Engineer: The target is a TIGR01621 family pseudouridine synthase from Pseudomonadota: MPMYEVLIDTNDFLLINKFPGVSFHSETETGLAAQLKADLQLPELYPVHRLDKVTSGLIIFGKTLAFTRHIGAQFENHQVRKLYVALADKRPSKKQGWIKGDMEKGRRGSWKLSSSMTNPAITQFTSASIRAGLRAFFLYPHTGKTHQLRVAMKSLGSPILGDTLYYPKNVPAPLLQTPVERTYLHAAALSFQWQERVHTYVLWPRQGDLFLNINWHQALISHSQPWMTWVLDAIELGHHDQPMLSAAS

The starting design is a 70-residue minibinder: SLIDEAFIRFDRDEPRAQAAIEEGSPKAPEALRLFEEFQRAFIQFALNPTKENKDAAESAAERLEAVLDR

Where do they meet?

Analyst: Binder helices 1 and 2 cover two target patches, one around W98, K100, I122 and H142, the other around the loop residues P226 and W227. The structures are computed, so every effect on binding is a prediction, not a measurement. Each variant is compared with its parent, the best design so far.

Engineer: What do L32K, I43N and Q44H do on helix 2?

Analyst: They are predicted to weaken binding greatly. In the parent, L32 rests on target T229, I43 on target W98 and H142, and Q44 hydrogen-bonds to the target's N77 backbone. The variant has no reliable placement. Lost hydrophobic contact may be why, but no change is isolated.

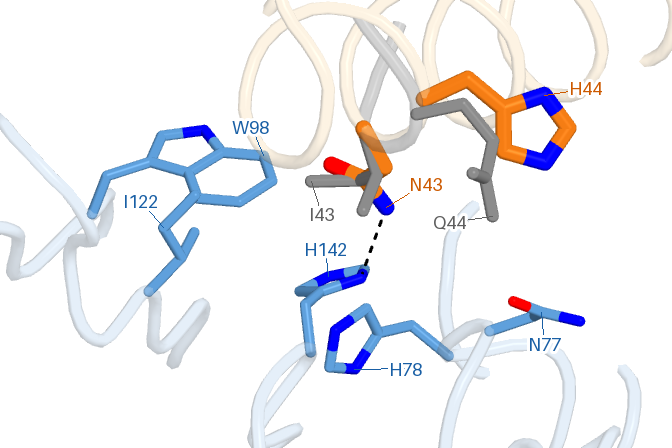
I43N and Q44H near target N77, W98 and H142, with old side chains gray, new ones orange and target residues blue. In every panel, a dashed line is a polar contact in that particular model; some don't hold up in repeat predictions, and the text doesn't count them.

Engineer: And F7I, F35Y and L47K?

Analyst: A large predicted loss, with no trustworthy pose. Binder F7, on helix 1, normally meets target W98, K100 and I122. On helix 2, F35 meets target P226 and W227, and L47 meets target H78, I122 and T143. Disturbing any of these could be responsible.

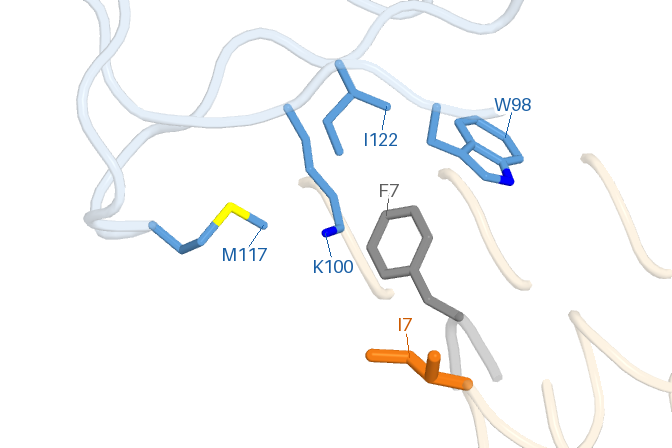
F7I overlaid on the parent's pose, near target W98, K100 and I122.

Engineer: What about Q18I with L47H?

Analyst: Predicted affinity decreases sharply. The parent's Q18, on helix 1, lies against target P226, and histidine puts a polar ring where L47 offers hydrocarbon. The variant's placement is uncertain, and the effects cannot be separated.

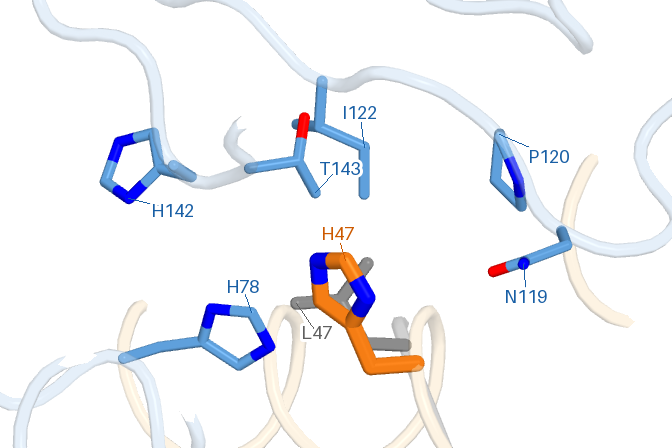
L47H beside target H78, I122 and T143.

Engineer: How does F7Q fare alone?

Analyst: It is predicted to bind much more weakly, and no clear pose emerges. Polar, flexible glutamine probably cannot replace the phenyl ring against target W98 and I122.

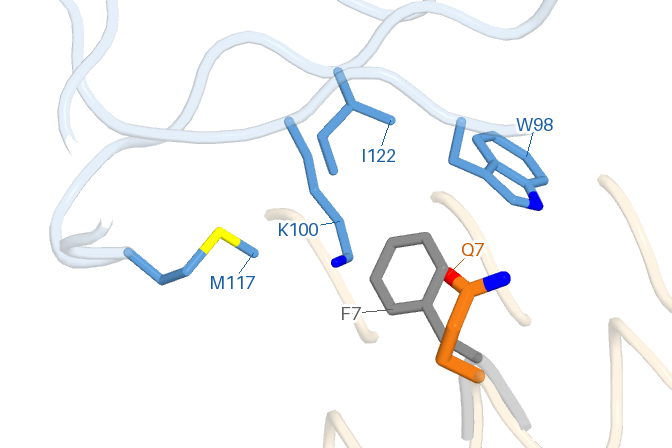
F7Q overlaid on the parent's pose, near target W98 and I122.

Engineer: And F7T?

Analyst: This is also expected to hurt badly, leaving the docking unresolved. Threonine is likely too short to fill the ring's space.

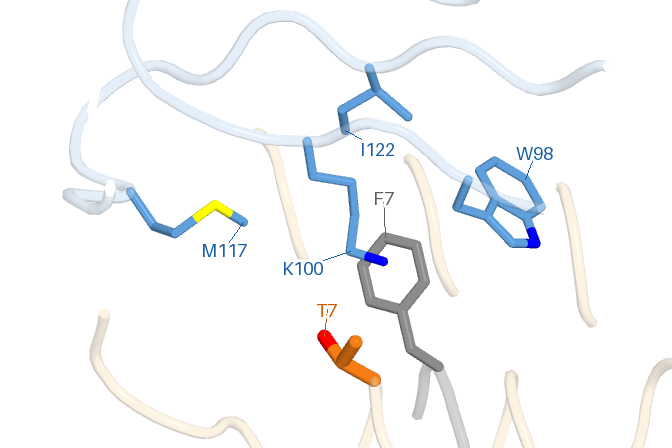
F7T beside target W98, K100 and I122.

Engineer: What happens with F10R?

Analyst: Predicted affinity decreases steeply. Binder F10, a turn from F7, also leans on target W98. The variant has no dependable pose, which suggests that a charged side chain is a poor substitute for this aromatic contact.

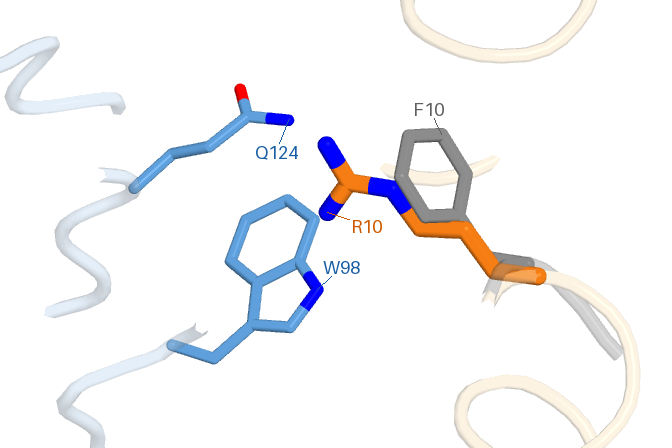
F10R overlaid on the parent's pose, near target W98 and Q124.

Engineer: How about F7W with F35A?

Analyst: The pair is predicted to weaken binding severely. Tryptophan may crowd the site at target W98, while alanine removes the ring facing target P226 and W227. Without a credible pose, either explanation remains open.

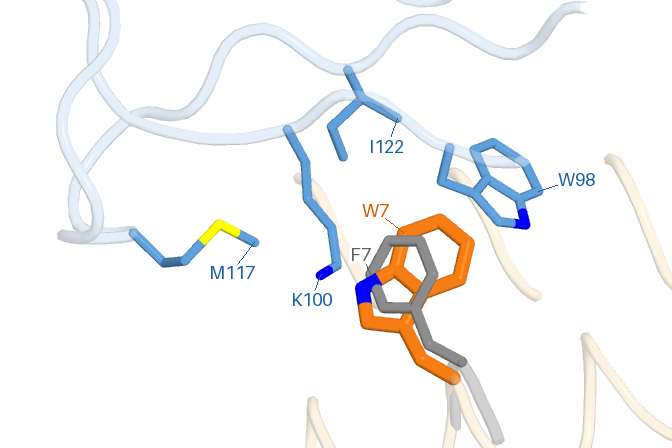
F7W overlaid on the parent's pose, near target W98, K100 and I122.

Engineer: What does F7Y do?

Analyst: It is expected to hurt, though less than glutamine or threonine. Binder Y7 keeps contact with target W98 and K100 but loses I122. The ring seems to preserve part of the fit, while the added hydroxyl may shift it off that nonpolar neighbor.

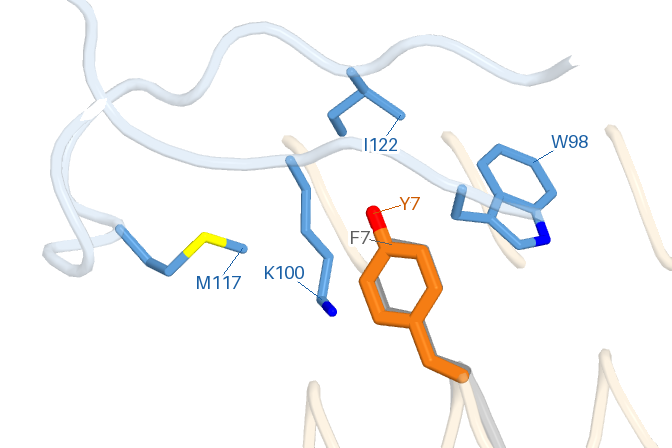
F7Y beside target W98, K100 and I122.

Engineer: What about I43S?

Analyst: It is predicted to bind far more weakly, with no settled pose. Binder I43 lies against the rings of target W98 and H142, and small, polar serine probably leaves them uncovered. This fits the predicted loss for the variant carrying I43N.

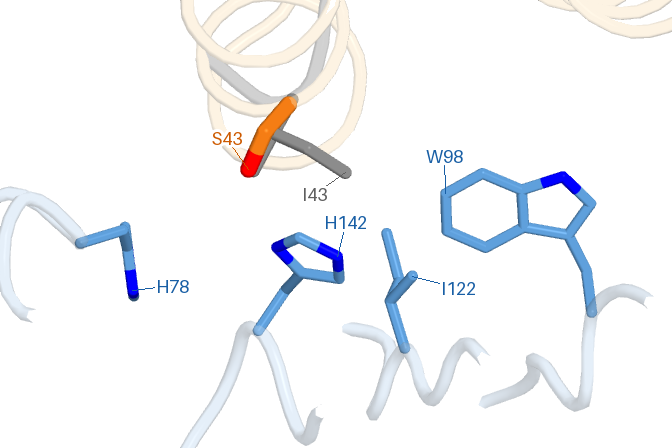
I43S overlaid on the parent's pose, near target W98 and H142.

Engineer: And A17V?

Analyst: A large predicted gain, making this the new parent. On binder helix 1, A17 only grazes target P226, whereas valine settles against it, probably filling a gap beside the nonpolar proline ring. Binder L32 also gains target P226 and binder L47 gains target P120, though binder I21 loses its P226 contact.

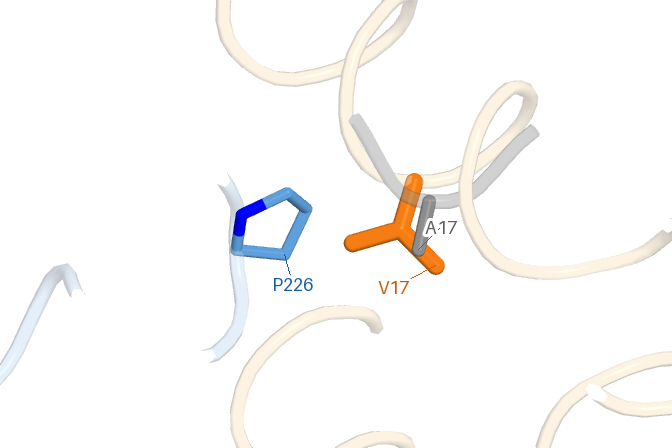
A17V beside target P226.

Engineer: What about I8D with R40K?

Analyst: This variant is predicted to bind more tightly, and both changes carry forward. Binder position 8, on helix 1, has no lasting target contact before or after. K40, on helix 2, just brushes target Q79, where arginine has no steady partner. These contacts do not explain the predicted gain.

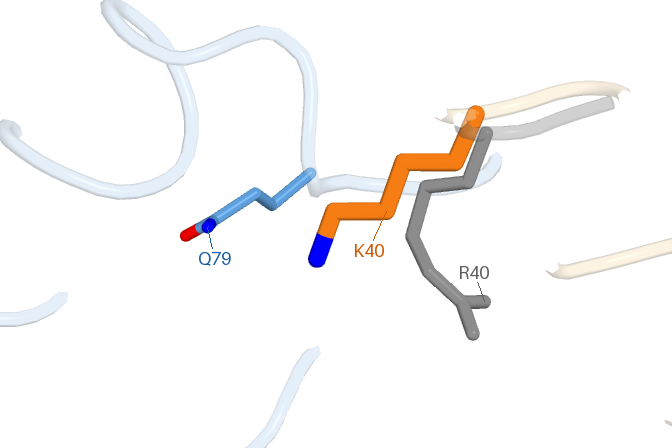
R40K beside target Q79.

Engineer: How do F7D and F10M fare?

Analyst: They bring a large predicted loss and an uncertain placement. Both helix 1 rings that rest on target W98 disappear together, plausibly leaving too little to hold it.

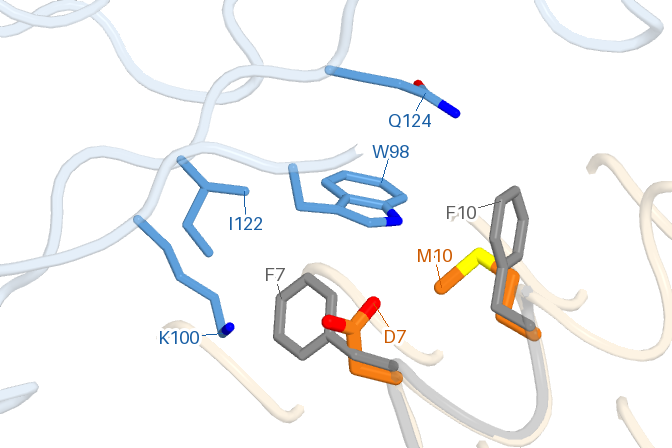
F7D and F10M overlaid on the parent's pose, near target W98, K100 and I122.

Engineer: And F7D with E14M?

Analyst: Predicted affinity decreases, though less steeply. Binder D7 trades the ring's packing for a salt bridge to target K100. M14, on helix 1, keeps target P226 and adds Q225, but lacks glutamate's hydrogen bond to target W227. Binder F42 and A46 gain target K100, while hydrogen bonds to target W98 and N77 and packing against T143 disappear. The new contacts may partly offset the missing ring.

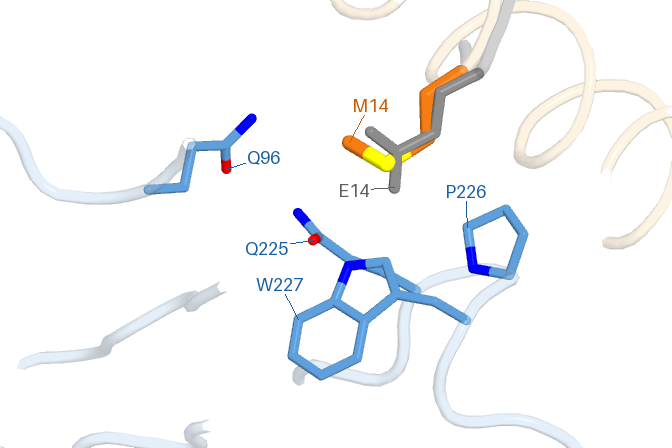
E14M beside target Q225, P226 and W227.

Engineer: What comes of E14T, F42L and R70Q?

Analyst: Together they are predicted to strengthen binding, and all join the parent. Binder T14 stays on target P226 without the W227 hydrogen bond. L42, on helix 2, only skims target W98, which F42 presses against, and terminal position 70 has no steady contact either way. Binder Q18 gains target Q225, while hydrogen bonds to the target's S224 and N77 backbones go. The contacts offer no clear reason for the predicted gain.

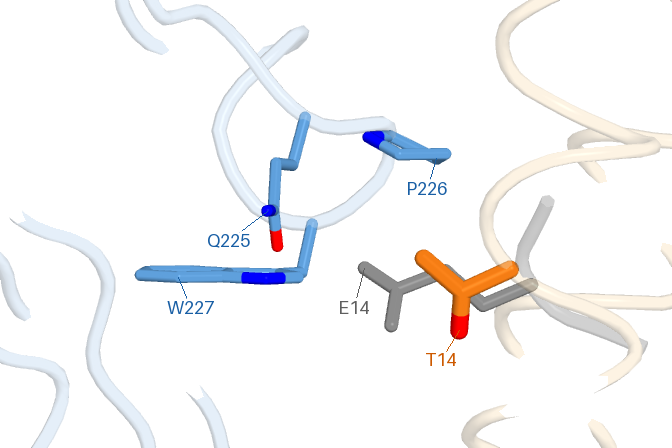
E14T beside target Q225, P226 and W227.

Engineer: What about D4S, D11L and F35V?

Analyst: That variant is predicted to bind far more weakly, and it docks differently. In the parent's helix 1, D4 forms a salt bridge with target K100 and D11 hydrogen-bonds to target W98. Now S4 grazes target E44 and Y46, L11 lies on target A33 and K37, and V35 has no stable contact. The original residues may jointly set the binder's orientation.

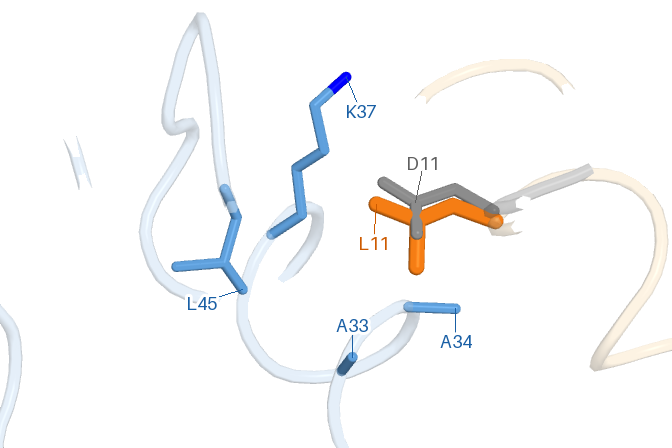
D11L near target A33 and K37, with the old binder overlaid on the new pose.

Engineer: And D11I with F35V?

Analyst: A predicted loss. Binder I11 touches target W98 but cannot hydrogen-bond through its side chain, and V35 loses target W227 and hardly reaches P226. Binder Q18 regains its bond to the target's S224 backbone, apparently too little to compensate.

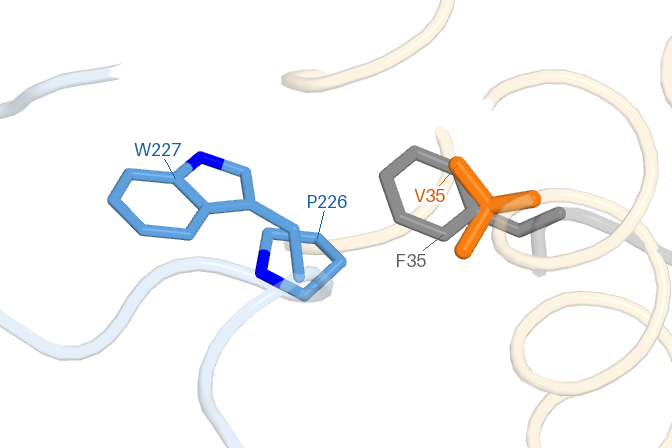
F35V beside target P226 and W227.

Engineer: How do Q18V, L42M and I43H fare?

Analyst: They are expected to hurt greatly, with no convincing pose. The parent's Q18 lies along target Q225 and P226, L42 skims target W98, and I43 nestles among target W98, I122 and H142. A polar ring may fit poorly in I43's place, but the other changes could contribute.

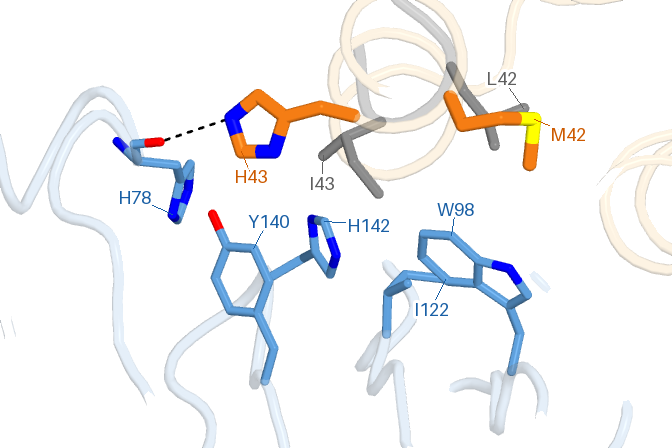
I43H and L42M near target W98, I122 and H142.

Engineer: What about E5R, Q39M and R63K?

Analyst: Predicted affinity is essentially unchanged, so the parent stays. On binder helix 2, M39 gives up glutamine's hydrogen bond to target Q124, keeps target H142 and reaches target W227, perhaps an even trade. Binder positions 5 and 63, on helices 1 and 3, make no lasting target contact in either form.

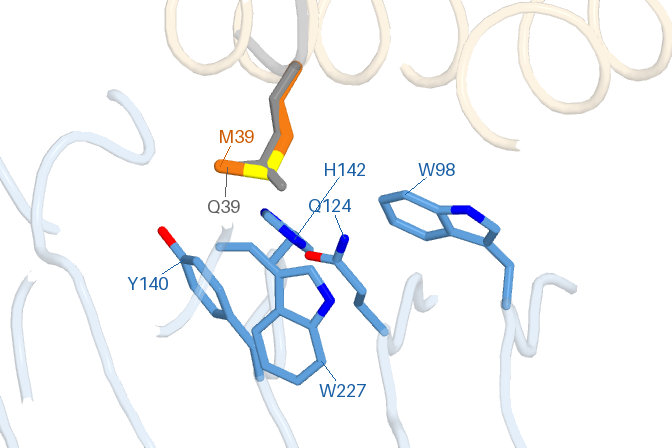
Q39M beside target Q124, H142 and W227.

Engineer: Which design comes out best overall?

Analyst: The one carrying I8D, E14T, A17V, R40K, F42L and R70Q, which has a confidently modeled interface and is predicted to bind far more tightly than the start: SLIDEAFDRFDRDTPRVQAAIEEGSPKAPEALRLFEEFQKALIQFALNPTKENKDAAESAAERLEAVLDQ

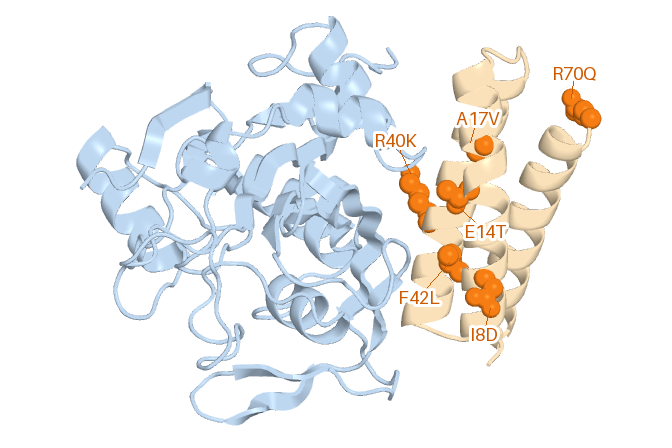
The final complex, with the target pale blue, the binder pale orange and side chains that differ from the start as orange spheres.

Engineer: So what does this target want from a binder?

Analyst: The predictions favor nonpolar cover over both patches. Around target W98, that means phenylalanine at binder positions 7 and 10 and isoleucine at 43, each supported by single changes. Against target P226, valine at binder 17 is strongly favored over alanine.

Combined changes suggest, less firmly, keeping binder F35 on target P226 and W227, binder L47 on target I122, and binder D11 as a hydrogen-bond partner for target W98. Binder positions 14 and 42 accept smaller side chains, and 39 appears to accept methionine. The predictions argue against small or polar residues at 7 and 43, even tyrosine at 7, arginine at 10 and, more tentatively, shrinking 35 or making 47 polar.